The surface of the molybdenum cofactor carrier from Planctomycetia that this nanobody covered was made largely of loops, joined by a few residues from neighboring helices. It mixed charged side chains with the hydrocarbon surfaces of leucine, proline and tyrosine.

The target had this sequence: MRLVRVISGGQTGADRAALVAAKAAGLATGGWMPKGFLAHDGERPEFASLYGLREHESPRYPPRTALNVKESDATLRFATDWASPGEALTLKMIERYGRPHLDVTPGRGETVATVVEWLRHHDPHVLNVAGNSERTSPGIEAFVTAFLADVFAQLVRPI

The nanobody started as: EVQLVESGGRLVRTGGSLRLSCAASGLIGDFDIFSWFRQAPGKEREVVADIVFKRGITWHADFVKGRFTISRDNAKNTVYLQMNSLKPEDTAVYYCARGHVWLTPSDYHWGQGTQVTVSS

Every structure described here, and every gain, loss or lack of change, was computed rather than measured. Residues are numbered sequentially along each chain, without an antibody numbering scheme. Each candidate made one replacement in the working design, meaning the best design up to that point, and was compared with it.

The first candidate carried Ile57Asn in the binder's CDR2, where isoleucine had rested against the target's Lys35 and Glu43. The replacement was computed to be strongly unfavorable, and the nanobody could no longer be placed reliably on the target. Lysine and glutamate have hydrocarbon stems beneath their charged tips, and a small, polar asparagine probably covered these poorly.

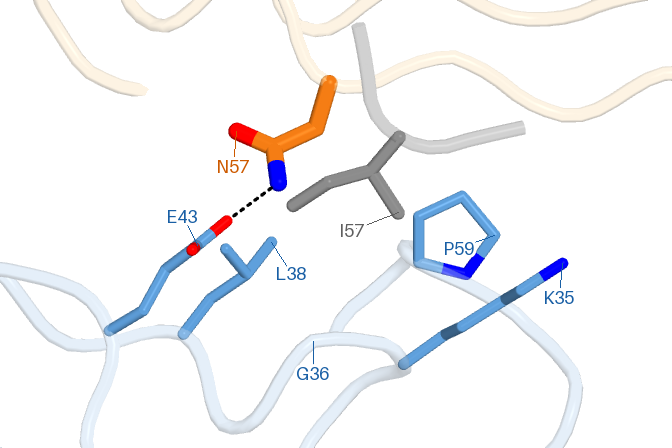
Ile57Asn is shown near target Lys35 and Glu43, with the old side chain in gray, the new one in orange and target residues in blue. The close-ups each come from a single predicted structure, whose polar contacts are dashed; a bond that most other predictions lack is treated as absent in the text.

In CDR1, Ile33Gln changed a residue that lay against the target's Arg60. This was predicted to impair binding severely. No dependable model of the complex emerged, so the reason could only be inferred: a flexible, polar glutamine may have been a poor substitute for a compact, nonpolar support beside the arginine.

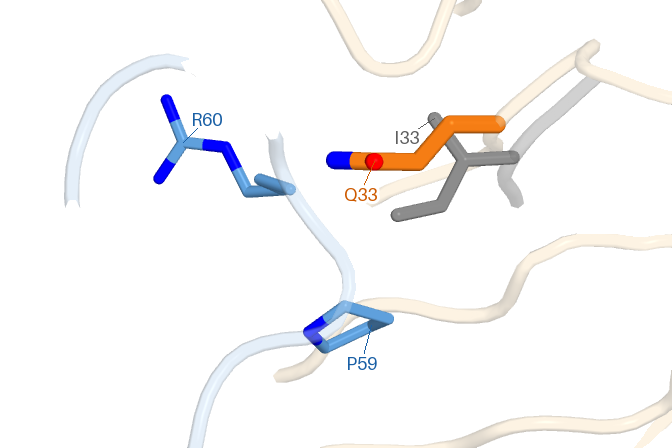
Ile33Gln is shown with target Pro59 and Arg60.

Ile57Glu put an acid in place of the isoleucine that touched the target's Lys35 and Glu43. It was computed to be highly unfavorable, and the binding arrangement became uncertain. Although glutamate could in principle have paired with the lysine, it would also have approached the target's own glutamate, and it offered less nonpolar surface.

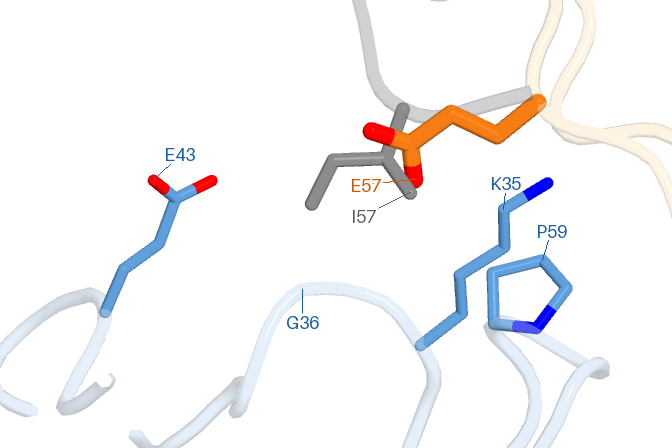
Ile57Glu is shown beside target Lys35, Gly36 and Glu43.

Asp50Asn exchanged an acid for its amide in CDR2, where aspartate had formed a salt bridge with the target's Arg60. A large loss of binding was predicted, with no trustworthy placement of the nanobody. Because asparagine is nearly the same size and shape as aspartate, the missing negative charge was the likeliest cause.

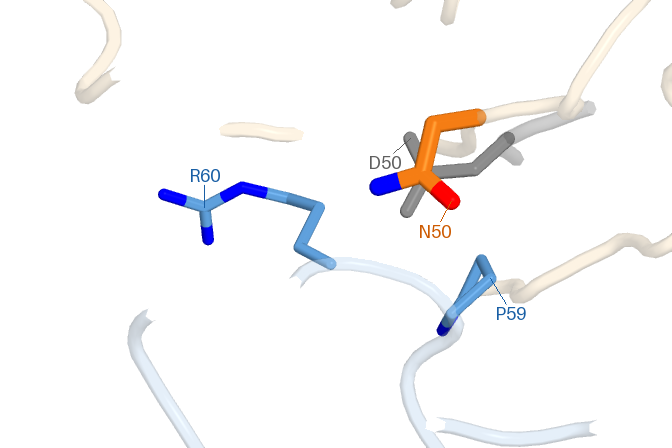
Asp50Asn is shown next to target Pro59 and Arg60.

The binder's Val52, also in CDR2, sat against the ring of the target's Pro59, and Val52Met lengthened that side chain. The change was computed to be very unfavorable and left the complex poorly defined. Methionine is nonpolar too, which suggested that this site needed a particular shape as well as hydrophobicity.

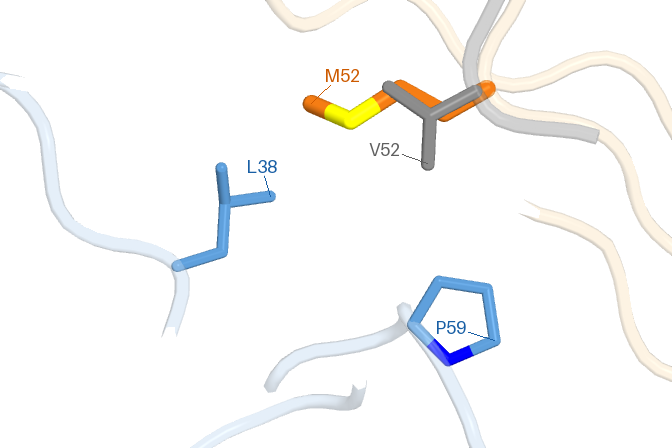
Val52Met is shown with target Leu38 and Pro59.

Val52Ser replaced the same contact with target Pro59 by a small side chain bearing a hydroxyl. It was predicted to impair binding greatly, and there was no reliable structure to inspect. Serine probably supplied too little nonpolar surface, whereas methionine may have been too long or flexible.

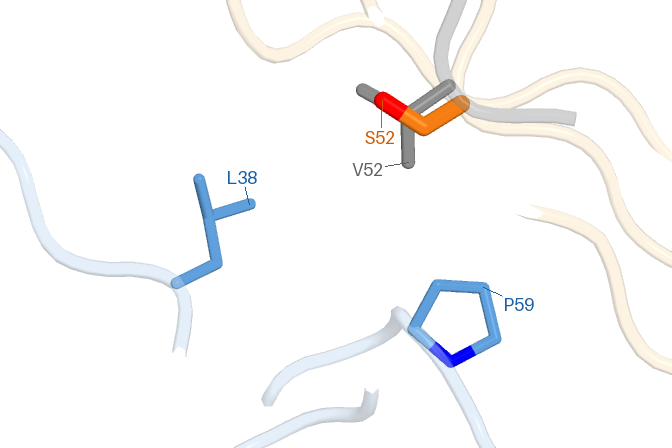
Val52Ser is shown near target Leu38 and Pro59.

In CDR3, Tyr108Arg altered a tyrosine that only grazed the target's Arg60. This replacement was computed to be unfavorable. The new arginine lay close to Arg60, so repulsion between the positive charges was a plausible explanation.

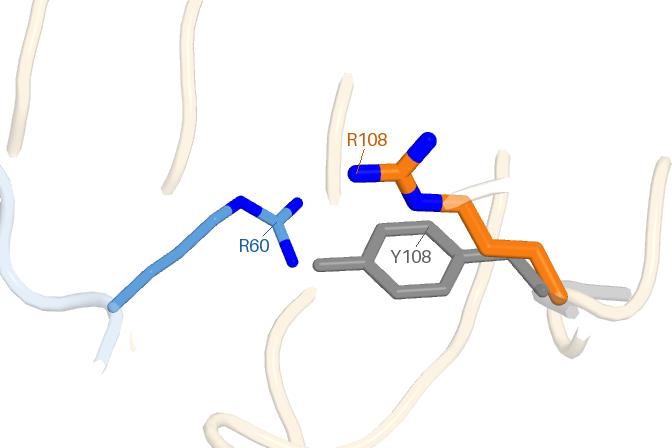
Tyr108Arg is shown beside target Arg60.

Tyr108Trp substituted a larger aromatic group for the tyrosine that brushed target Arg60. Predicted binding was essentially unchanged, and the starting sequence remained the working design. Tryptophan made fuller contact with the arginine and brought no competing charge, but the added contact apparently gave no net benefit.

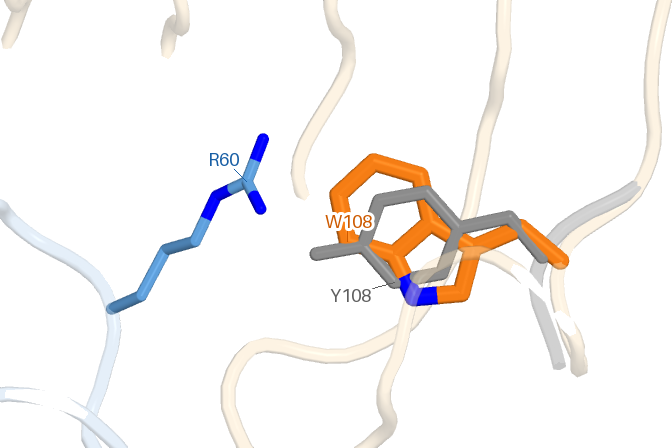
Tyr108Trp is shown with target Arg60.

Phe31Lys removed a CDR1 ring that had nestled against the target's Leu38, Ala39 and His40. The computed effect was strongly unfavorable, and the nanobody's position could not be established with confidence. A charged lysine probably suited this partly nonpolar patch badly, and it may also have been repelled by the target's nearby Arg135.

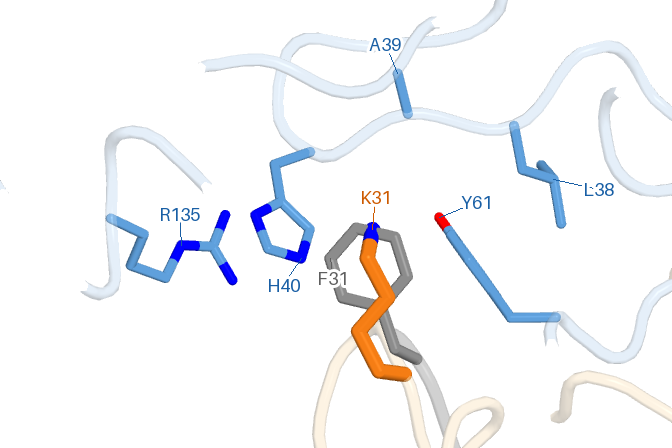
Phe31Lys is shown among target Leu38, Ala39, His40 and Arg135.

Ile33Trp introduced a bulky ring system where isoleucine had met the target's Arg60. It was predicted to impair binding sharply and yielded no credible arrangement of the complex. Crowding was a reasonable guess. Together with the glutamine result, this suggested a need for a nonpolar side chain of moderate size.

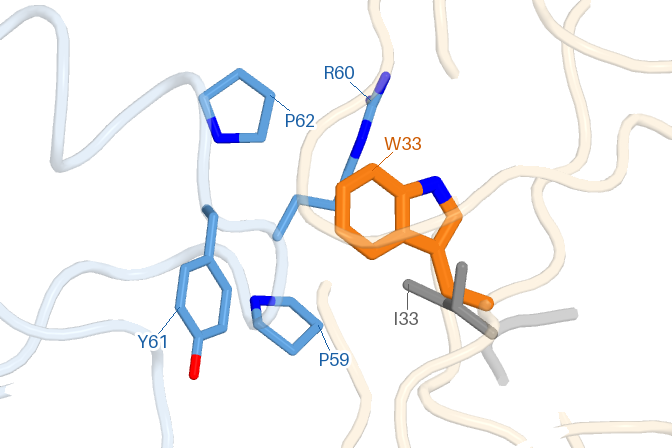
Ile33Trp is shown along the target stretch from Pro59 to Pro62.

With Asp50Thr, a neutral, branched residue took the place of the aspartate paired with target Arg60. This was computed to be highly unfavorable, with no dependable bound structure. Threonine can form hydrogen bonds, as asparagine can, but that ability seemed insufficient to replace a salt bridge.

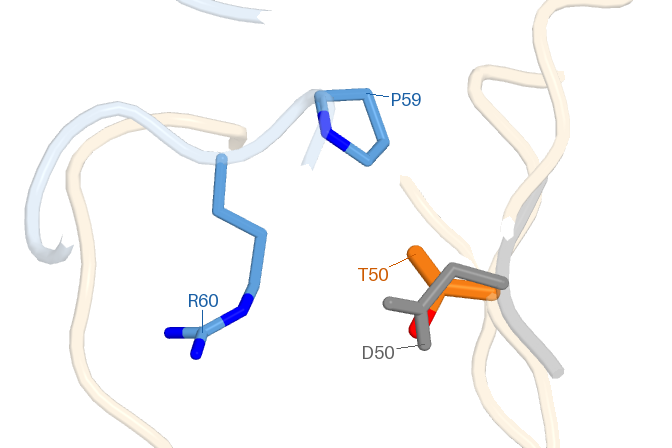
Asp50Thr is shown near target Pro59 and Arg60.

Thr104Glu changed a CDR3 threonine that had made no consistent contact with the target. The replacement was predicted to improve binding greatly, and this candidate became the working design. Glu104 lay against the target's Pro62 and Leu89 and formed a salt bridge with its Lys92. Both parts of the longer side chain probably helped, the stem meeting nonpolar surface and the tip reaching an opposite charge.

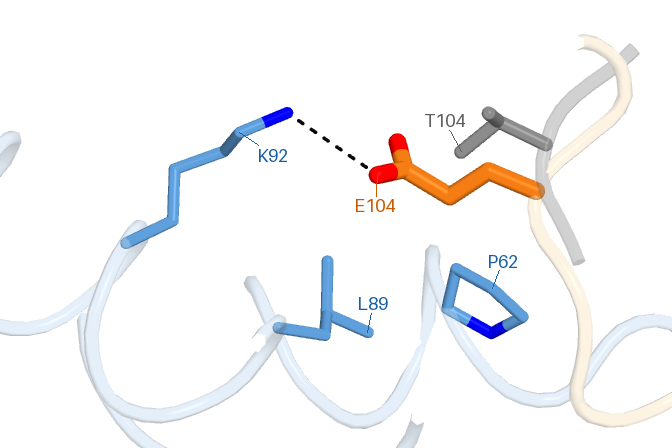
Thr104Glu is shown with target Pro62, Leu89 and Lys92.

Ile57His was made in this new background, where the isoleucine leaned on the target's Lys35. It was computed to be about neutral and was not kept. Histidine contacted the target's Gly36 and Glu43 and hydrogen-bonded to the latter, while a hydrogen bond from binder Tyr108 to target Arg60 disappeared. Gains and losses may have balanced. The ring perhaps covered this surface better than asparagine or glutamate had, although those were tried without Glu104.

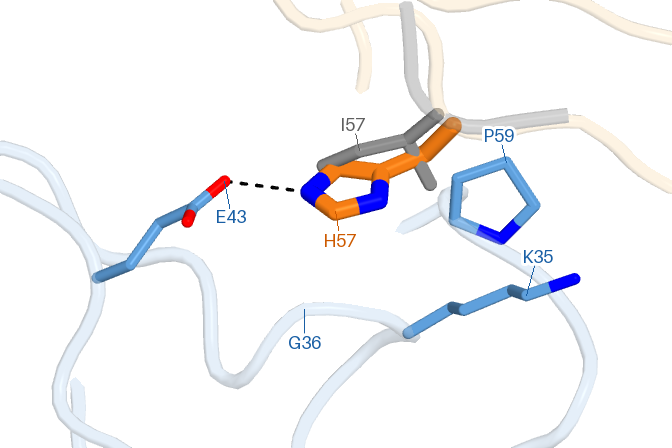
Ile57His is shown beside target Lys35, Gly36 and Glu43.

Trp102Glu replaced a large CDR3 aromatic residue that rested on the target's Tyr61. The change was computed to be favorable and joined Glu104 in the working design. Glu102 kept contact with Tyr61 and added a hydrogen bond to the target's His40. The full tryptophan ring thus seemed dispensable, and an acid may have better suited a neighborhood that included the target's His40 and Arg135.

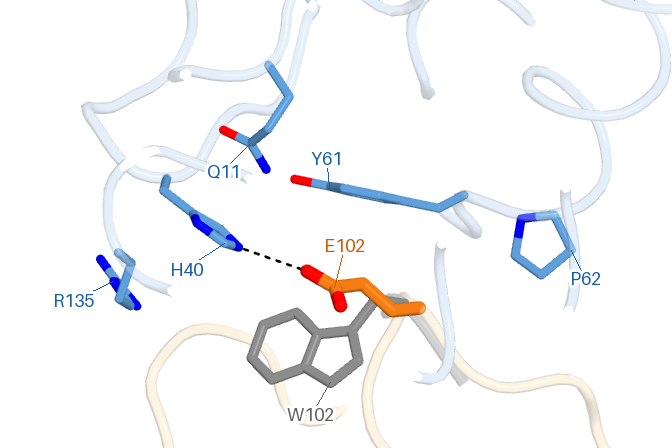
Trp102Glu is shown among target His40, Tyr61 and Arg135.

Phe31Glu placed an acid where phenylalanine had covered the target's Leu38, Ala39 and His40. It was predicted to impair binding, so phenylalanine stayed. Glu31 still touched His40, hydrogen-bonded to it and to target Tyr61, and formed a salt bridge with target Arg135. Elsewhere, binder Arg55 gained a hydrogen bond to the backbone of target Ala39, while binder Glu102 lost its bond to His40. The new polar contacts possibly failed to repay the loss of nonpolar contact with Leu38 and the cost of stripping water from a charge.

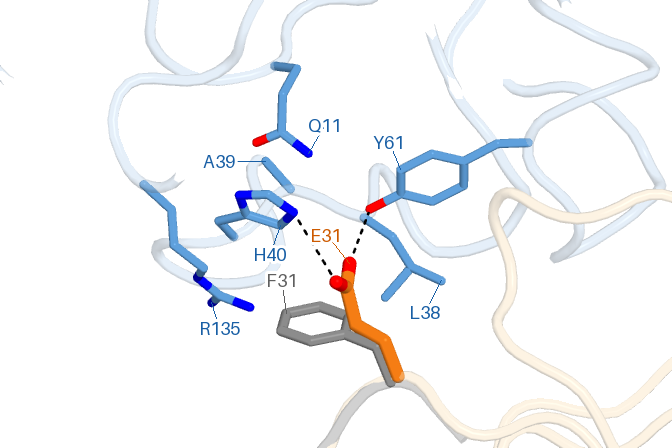
Phe31Glu is shown with target Leu38, His40, Tyr61 and Arg135.

Ile57Tyr exchanged the isoleucine beside target Lys35 for a phenolic ring. The computed effect was roughly neutral, and the working design did not change. Like histidine, tyrosine met the target's Gly36 and Glu43 and hydrogen-bonded to Glu43. Binder Ile33 gained contact with target Arg60, but binder Trp59 and Glu104 lost touch with target Pro59 and Pro62, respectively. A ring here again appeared to trade one set of contacts for another of similar worth.

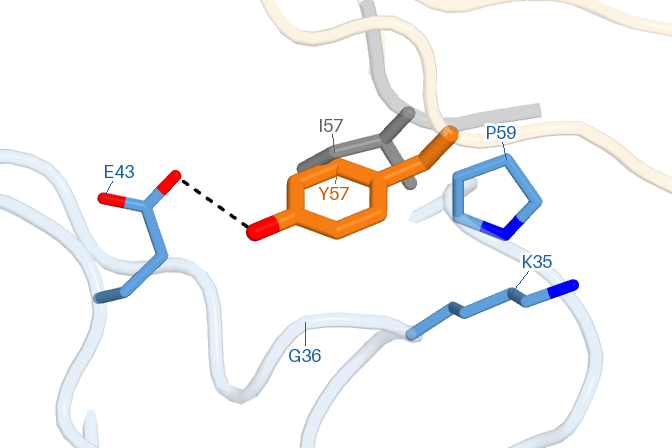
Ile57Tyr is shown near target Lys35, Gly36 and Glu43.

Asp50Phe substituted an aromatic side chain for the acid that bridged to the target's Arg60. This was predicted to impair binding severely. Phenylalanine lay against the arginine, but the salt bridge was gone, as was the hydrogen bond from binder Ser35 to Arg60. Binder Glu104 now paired with Arg60 and gave up the target's Leu89 and Lys92. Removing the charge at position 50 therefore seemed to disturb contacts well beyond that residue.

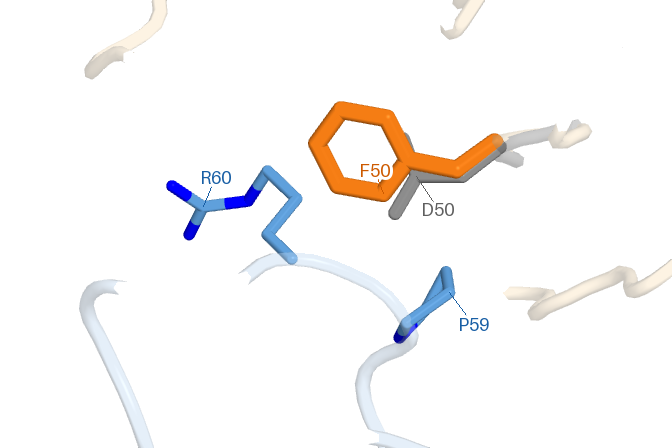
Asp50Phe is shown beside target Pro59 and Arg60.

Phe31Met put a flexible, sulfur-containing chain in place of the ring that touched the target's Leu38, Ala39 and His40. It was computed to be favorable and was carried into the working design. Methionine contacted the target's Leu38, His40 and Tyr61. Around it, binder Asp30 gained a salt bridge with target Arg135, binder Val52 reached Leu38, and binder Arg55 hydrogen-bonded to the Ala39 backbone, although the bond from binder Glu102 to His40 was lost. Unlike lysine or glutamate, methionine kept the position nonpolar, and its flexibility may have let neighboring residues settle more closely.

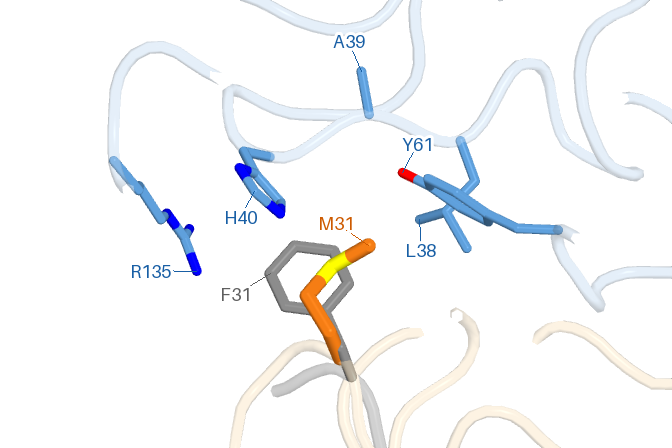
Phe31Met is shown among target Leu38, Ala39, His40, Tyr61 and Arg135.

The best design overall combined Phe31Met, Trp102Glu and Thr104Glu, and it was predicted to bind far better than the starting nanobody. Its sequence was: EVQLVESGGRLVRTGGSLRLSCAASGLIGDMDIFSWFRQAPGKEREVVADIVFKRGITWHADFVKGRFTISRDNAKNTVYLQMNSLKPEDTAVYYCARGHVELEPSDYHWGQGTQVTVSS

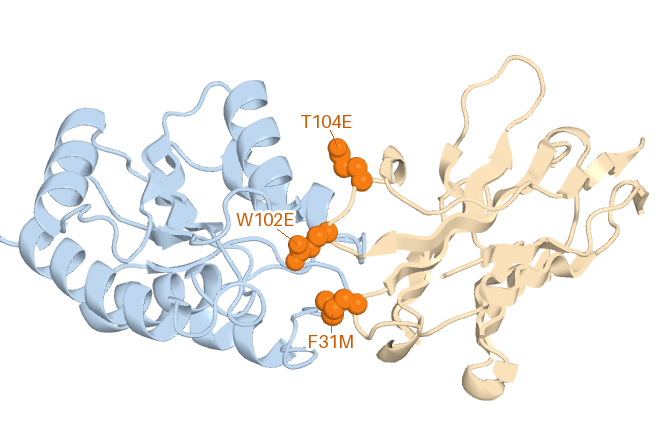
The whole final complex is shown with the target in pale blue, the binder in pale orange and the side chains that differ from the start as orange spheres.

Taken together, the predictions favored a binder organized around the target's Pro59, Arg60 and Tyr61. Arg60 called for a negative partner, supplied by binder Asp50 and supported by a hydrogen bond from Ser35. Compact, branched, nonpolar residues were preferred at binder positions 33 and 52, both of which touched Pro59 in the final model. Binder Trp59 also met the target's Glu57 and Pro59, while the backbones of binder Thr58 and Val101 hydrogen-bonded to target Lys35 and Tyr61, respectively, though these binder residues were never varied.

Around that center, the predictions favored glutamate at binder position 104, long enough to lie along the target's Pro62 and Leu89 and reach Lys92, and glutamate over tryptophan at position 102. Position 31 did best with a nonpolar side chain against the target's Leu38 and His40, with methionine ahead of phenylalanine. Position 57 accepted isoleucine or, at least with Glu104 present, histidine or tyrosine.

The changes they argued against in the binder were removing the charge at position 50, placing polar or oversized residues at 33 or 52, using asparagine or glutamate at 57, introducing a charge of either sign at 31, and setting a positive charge at 108 beside the target's Arg60.